Side-chain swaps in a minibinder against a Hyphomonas cytochrome c domain-containing protein

Target: MTLRTLFTGISIATLLGVTMPLVTSAEPQASYGLDDHDKVVRKMTSPKSLYMLKCSGCHRVDGKGAPEAGIPPFPGFIAPLARNPDGRVYIAHVPGIVGSRLSNEQLADVLNYVIDEWAGEDASDTPRFTVEELAELRETPVTNIVEYRRDVVNQLIESGDPVADYPWP

Starting binder, 82 residues: MSKEFRMYLSHIKDLLKAFVSDIKKKGKVDYDMGEMILFKGKNKMKPEDYKELEDAIRKRKSPKKIIEVLKKNVESLEEELQ

Predicted structure:
């Protein structure tokens, strides 16, 4: 029996005999609905830890983001955005906030952490987020988030405020 | 190691460093940050390193001991990322 004959026989048997029980039985859906996230998040009260858990993967530990990937930095840019009323509505509708599964209390805490850490001297002039405001902001209709962001950017430019670069429409 | 996994481990390393700095600054341990790191590190860090960190945090060992274990994990990740 030659090496070629063994390969041919193995290939045929592998095709017919492989049910892939380990691969096909290890579906990613089993990891969905595990409450590990809920166990960590629901009782979490530290604003810094909420930021590290929910935001720092994209915005980084230092808040500098990844501007080349469309993740804006906070230093120099968060205060003008958060002082603008339409900017606050925009913040409440970004995908990272909408998809966070944080309570409005936790969202207020994390957003206020971002202001405290990266608004610099402007932190005192930047309104705090509250649970009551976030409820109102999140209920404000935003039908096109891209257009909404552009309108906010135009307002900031008109007021002479700094605007973070955004590499996609 | 994939680029995505390397970036994830690099992020865990940065979280560990931030936690050391936070404990030193406050003089106390933020256990929410500890649990967040354990969540992100689960099944990503080497099992023996993860277990040592988990024990230090969940058994609430001294701040000095927790810093020691955190720094050891930073060094282990730096070696793995080389």
């Amino acid at each position: 029996m030659t090496l070629r004959t063994l390969f041919t026989g193995i290939s045929i048997a592998t095709l017919l005999g492989v049910t892939m029980p380990l691969v096909t039985s290890a579906e990613p859906q089993a990891s969905y609905g595990l409450d590990d996230h809920d166990k960590v998040v629901r009782k979490m009260t530290s604003p810094k830890s909420l930021y590290m858990l929910k935001c720092s993967g994209c915005h980084r530990v230092d808040g500098k983001g990844a501007p080349e990937a469309g993740i804006p930095p906070f230093p120099g840019f968060i205060a003008p955005l958060a002082r603008n009323p339409d900017g606050r509505v925009y913040i409440a509708h970004v995908p990272g906030i909408v998809g966070s599964r944080l309570s409005n209390e936790q969202l207020a805490d994390v957003l206020n952490y971002v202001i405290d850490e990266w608004a610099g001297e402007d932190a005192s002039d930047t309104p705090r987020f509250t649970v009551e405001e976030l409820a109102e902001l999140r209920e404000t209709p935003v039908t096109n988030i891209v257009e909404y962001r552009r309108d906010v950017v135009n307002q900031l430019i008109e007021s002479g405020d700094p605007v973070a670069d955004y590499p996609w429409p | 190691m994939s680029k995505e996994f390397r970036m994830y481990l690099s992020h865990i390393k940065d979280l560990l460093k931030a936690f050391v700095s936070d404990i030193k600054k406050k003089g106390k341990v933020d256990y929410d940050m500890g649990e967040m790191i354990l969540f992100k590190g689960k099944n990503k860090m080497k099992p023996e390193d993860y277990k040592e960190l988990e024990d230090a945090i969940r058994k609430r060992k001294s701040p000095k001991k927790i810093i020691e274990v955190l720094k050891k994990n930073v060094e282990s990740l730096e070696e793995e990322l080389q």

The site combines nonpolar target residues (V40, M44, M52, L53) with polar ones, including K48, S49, S56 and the T45–S46 loop. The binder starts with helix 1 against target K48, M52 and S56, and helix 2 along the loop, V40 and L53. Structures and outcomes alike are computed here, not measured.

1. The first step combines H11Y, A18L, D30S and M36Q, and computed binding goes down sharply. No reliable complex is modelled. Binder M36 had rested on target M44, M52 and L53, a greasy patch that may suit glutamine poorly. Binder H11 and D30 had hydrogen-bonded to target serines, so several swaps could be responsible.

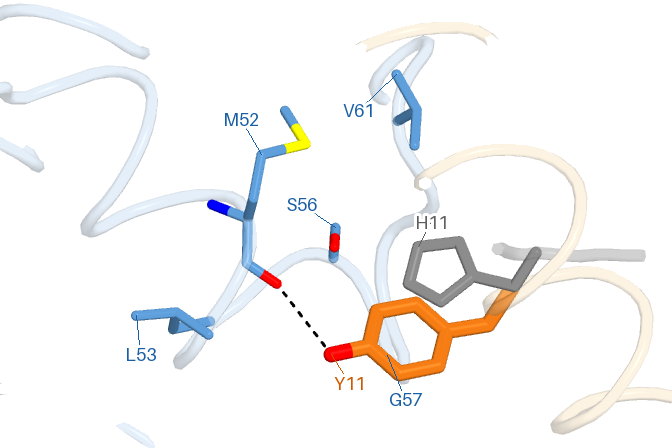
H11Y near target M52, S56 and G57, with the old side chain gray, the new one orange and target residues blue. The close-ups each come from a single predicted structure, whose polar contacts are dashed; the discussion ignores those that don't recur across predictions.

2. A18K with K40I is predicted to be strongly deleterious. The binder has no dependable placement. Lysine at 18 would bring positive charge near target K48, while isoleucine cannot replace the hydrogen bond from binder K40 to the target L53 backbone. Either could matter.

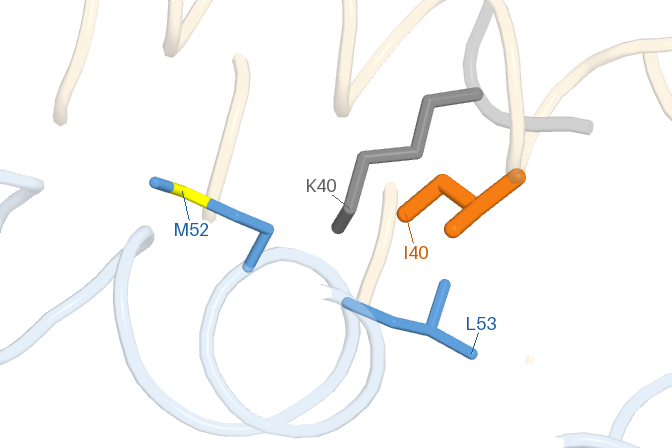
K40I beside target M52 and L53.

3. With E35V and K40D, computed binding falls steeply. Again the pose is uncertain. Binder E35 only grazed target V40, so suspicion leans toward position 40, where a carboxylate would face a backbone carbonyl in place of a hydrogen-bond donor.

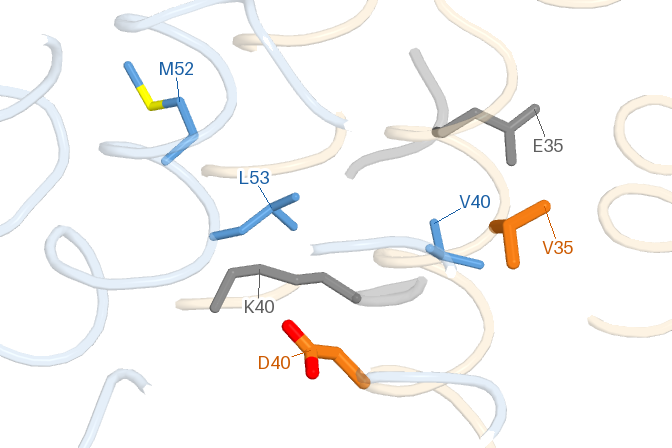
K40D and E35V with target V40, M52 and L53.

4. L15V, alone, is predicted to be beneficial, and this design becomes the current lead. Leucine lay against target M52; the shorter valine only brushes M52, S56 and V61. Binder K40 moves its hydrogen bond from the backbone of target L53 to that of M52, and binder H11 loses its bond to target S56. Helix 1 may settle differently, but the contacts do not clearly explain the gain.

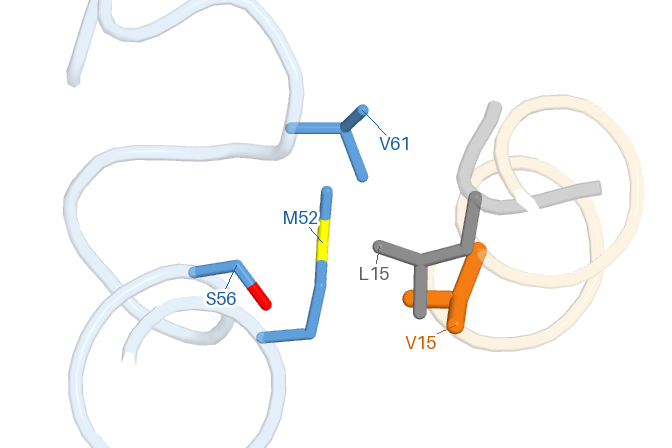
L15V among target M52, S56 and V61.

5. Pairing D32E with K40Q sends computed binding far down. Binder E32 keeps aspartate's bonds to the target T45 and S46 backbone and adds one to the T45 side chain. Binder Q40 still touches target L53 but lacks the bond to the M52 backbone, and binder D30 loses its bond to target S49. These losses may outweigh the addition.

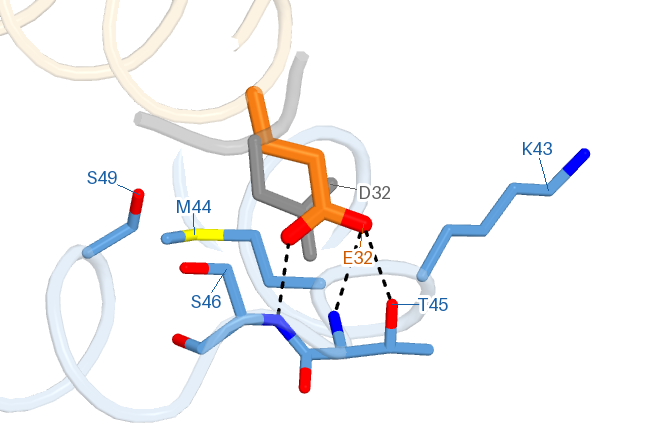
D32E beside target M44, T45 and S46.

6. For H11M and M33F, the prediction is strongly deleterious. Histidine lay against target S56 and G57, whereas methionine scarcely reaches G57. Binder F33 keeps contact with target K48 and the backbone bond to S49, while its packing shifts from S49 to M52. The poorer fit at 11 is a plausible cause, though not an isolated one.

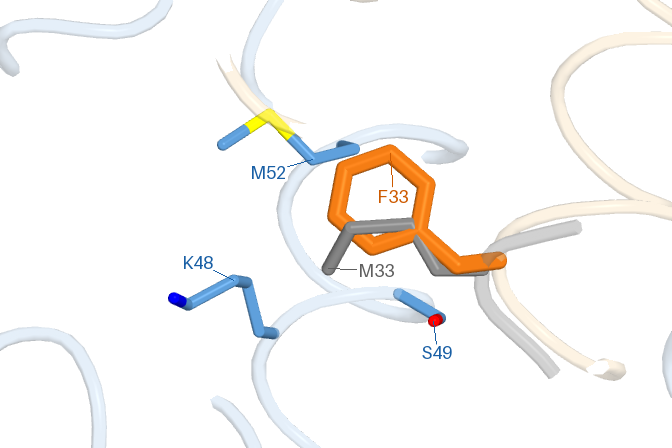
M33F with target K48, S49 and M52.

7. This step makes S10F, D14R, D32S and F39Q; computed binding drops greatly, and no trustworthy pose remains. Binder S10 had no lasting contact, but the others did. Arginine reverses the charge that paired binder D14 with target R60, serine may not reach the target loop, and glutamine replaces a ring resting on target V40 and L53.

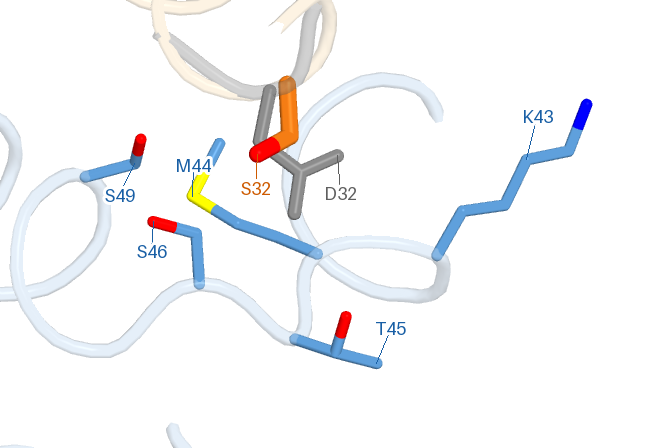
D32S, overlaid on the earlier pose, near target M44, T45 and S46.

8. H11N and D32E together raise computed binding, and both enter the current lead. Where histidine only packed, binder N11 hydrogen-bonds to the backbone and side chain of target S56. Binder E32 adds a bond to target T45. These gains apparently offset the lost bonds from binder D30 to target S46 and S49 and the lost salt bridge from binder D14 to target R60. D32E also appeared in step 5, which points toward K40Q as the liability there.

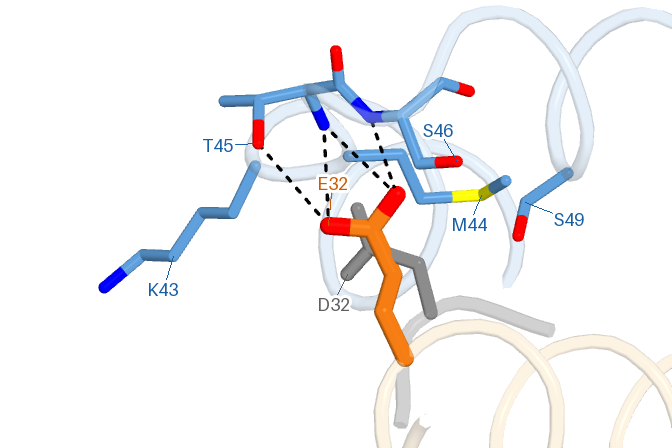
D32E against target M44, T45, S46 and S49.

9. V15M, D22Y, D30T and F39R are predicted to be highly deleterious together. With no settled pose, only the old contacts offer clues. Tyrosine gives up the salt bridge from binder D22 to target K48, arginine brings charge to target V40 and L53, and methionine restores bulk where trimming had helped.

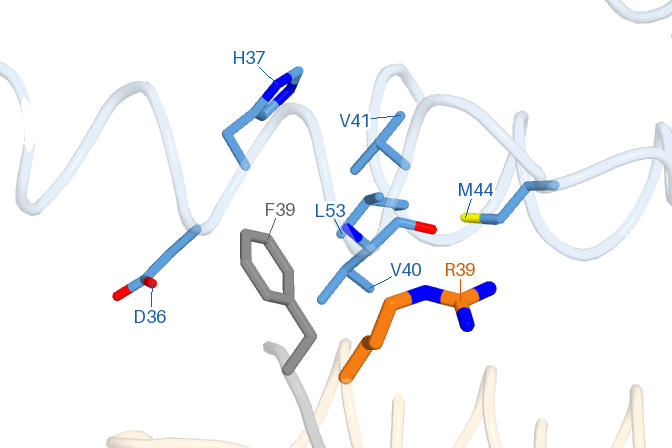
F39R, overlaid on the earlier pose, with target H37, V40 and L53.

10. The single swap F39L is predicted to be neutral, so the current lead keeps F39. Leucine meets target H37, V40 and L53 just as phenylalanine does. This patch seems to need nonpolar bulk, with no special demand for an aromatic ring.

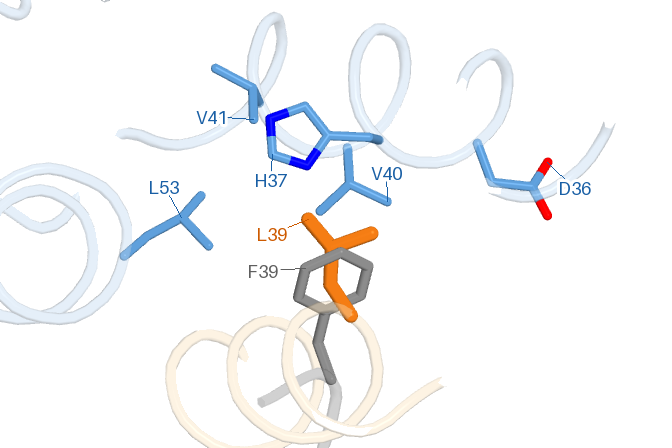
F39L facing target H37, V40 and L53.

11. After N11D, D14E, E32D and M33L, computed binding is much lower. The swaps look conservative, yet the complex cannot be placed reliably. Aspartate at 11 lacks the amide donor that asparagine can offer target S56, aspartate at 32 shortens the reach to the target loop, and leucine reshapes the contact with target K48. Their separate effects are unknown.

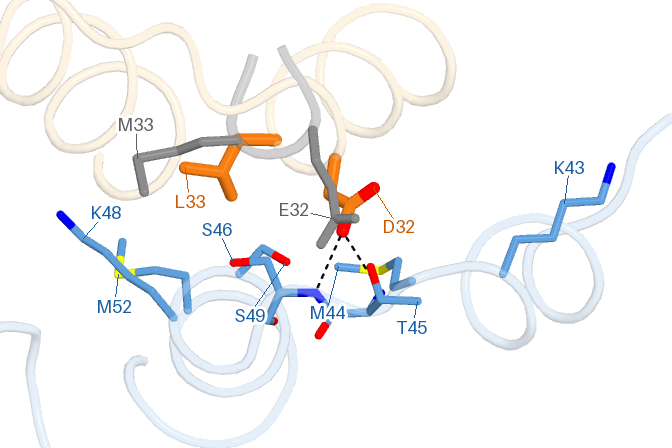
E32D and M33L near target T45, S46, K48 and M52.

12. Next come V15K, M33E, F39I and K40M, and computed binding plunges. No credible pose emerges. Lysine puts a charge where binder V15 touched target M52, glutamate replaces nonpolar contact with target K48, and methionine removes the side-chain donor at 40. Isoleucine's branching may also fit differently at 39.

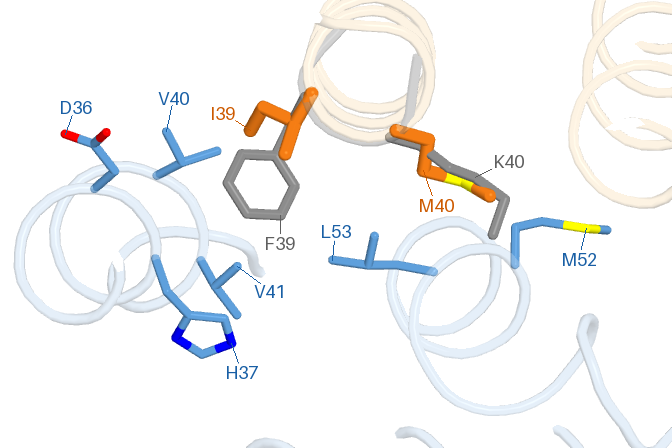
F39I and K40M, overlaid on the earlier pose, with target H37, V40, M52 and L53.

13. K40R by itself is predicted to be deleterious. In the current lead, lysine only skims target M52 and L53. Arginine lies more fully against L53, and the backbone of binder M33 gains a bond to target S49. These contacts do not explain the decline, but positive charge alone is evidently not enough at 40.

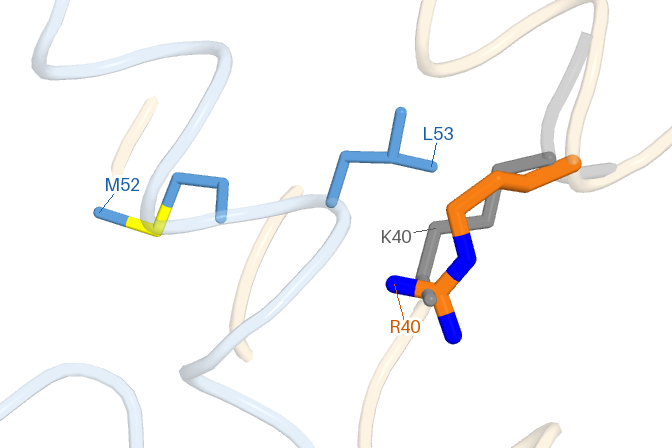
K40R by target M52 and L53, with the old binder overlaid on the new pose.

14. With A18V, M33F, F39L and K65E, computed binding goes up, and all four join the current lead. Binder V18 sits against target M52 and V61, which alanine hardly reached. Binder F33 covers target K48, S49 and M52, where methionine met only K48. Binder L39 keeps the same partners, and position 65, on helix 4, makes no steady contact. Binder K40 also regains its bond to the target M52 backbone. Fuller packing around M52 is the likely benefit, though no single swap can be credited.

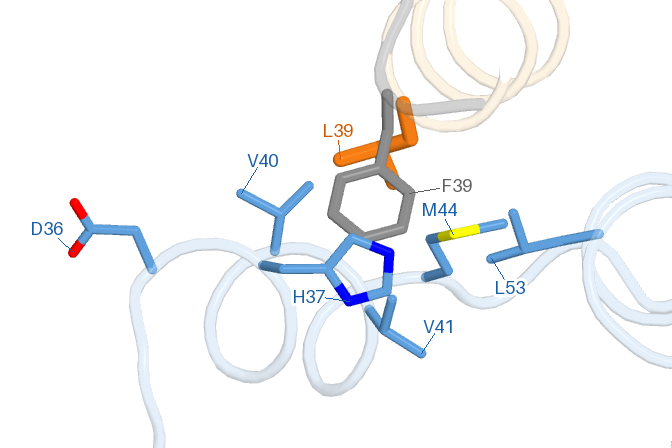
F39L alongside target H37, V40, M44 and L53.

15. I67V leaves computed binding about unchanged, and the current lead retains I67. Neither side chain at this helix 4 position makes lasting contact with the target, which probably explains why losing a little bulk matters so little.

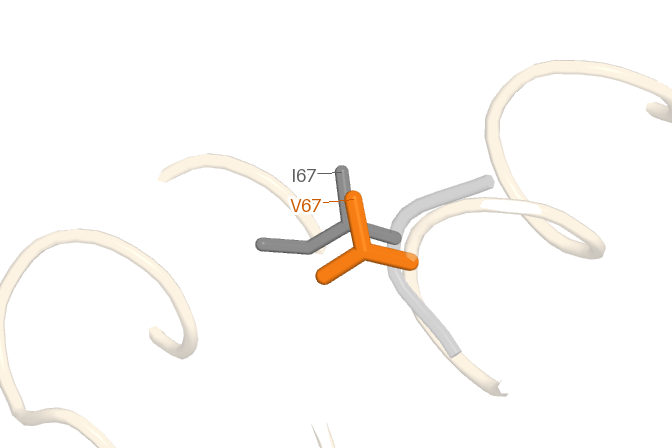
I67V, with no target residue near enough to draw.

16. D14S, V18S, E32Y and L39E bring a large fall in computed binding. The binder's placement becomes uncertain. The serines would reduce packing on target V61 and M52, tyrosine removes the carboxylate that held the target loop, and glutamate places charge against target V40 and L53. Any of these could contribute.

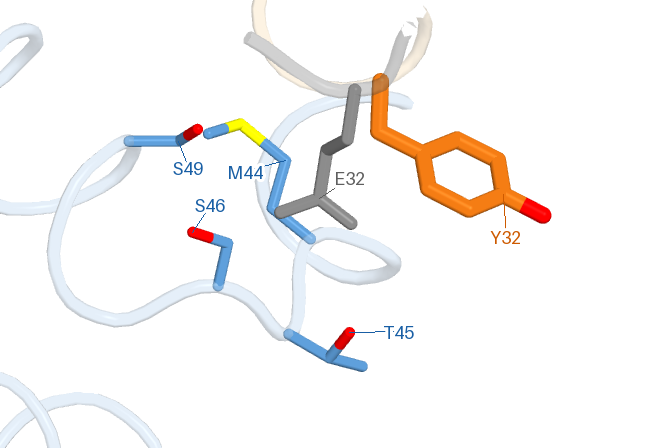
E32Y, overlaid on the earlier pose, beside target M44, T45, S46 and S49.

The best design comes from step 14. It carries H11N, L15V, A18V, D32E, M33F, F39L and K65E, has a confidently modelled interface, and is predicted to bind far better than the start.

Final binder: MSKEFRMYLSNIKDVLKVFVSDIKKKGKVDYEFGEMILLKGKNKMKPEDYKELEDAIRKRKSPKEIIEVLKKNVESLEEELQ

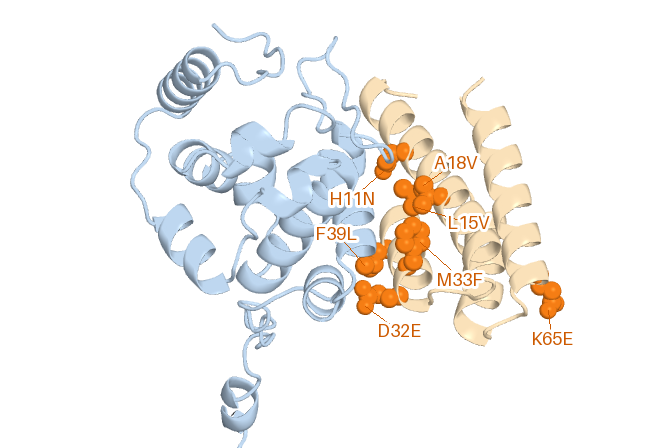
The whole final complex, with the target pale blue, the binder pale orange and side chains that differ from the start as orange spheres.

The predictions favor a closely fitted nonpolar center. Binder V15, V18, F33 and M36 surround target M52, with M36 also reaching target M44 and L53. Size matters: valine does better than leucine at 15, while either leucine or phenylalanine at 39 covers target H37, V40 and L53.

Around this center, the favored design has specific polar partners: an amide at 11 for target S56, a carboxylate at 22 for target K48, glutamate at 32 for the target T45–S46 loop, and lysine at 40 for the target M52 backbone.

The predictions disfavor replacing binder K40, even with arginine, and placing charged or polar side chains at 15, 18, 33, 36 or 39. Most of this evidence comes from combined swaps, so it supports the overall pattern more firmly than any one position.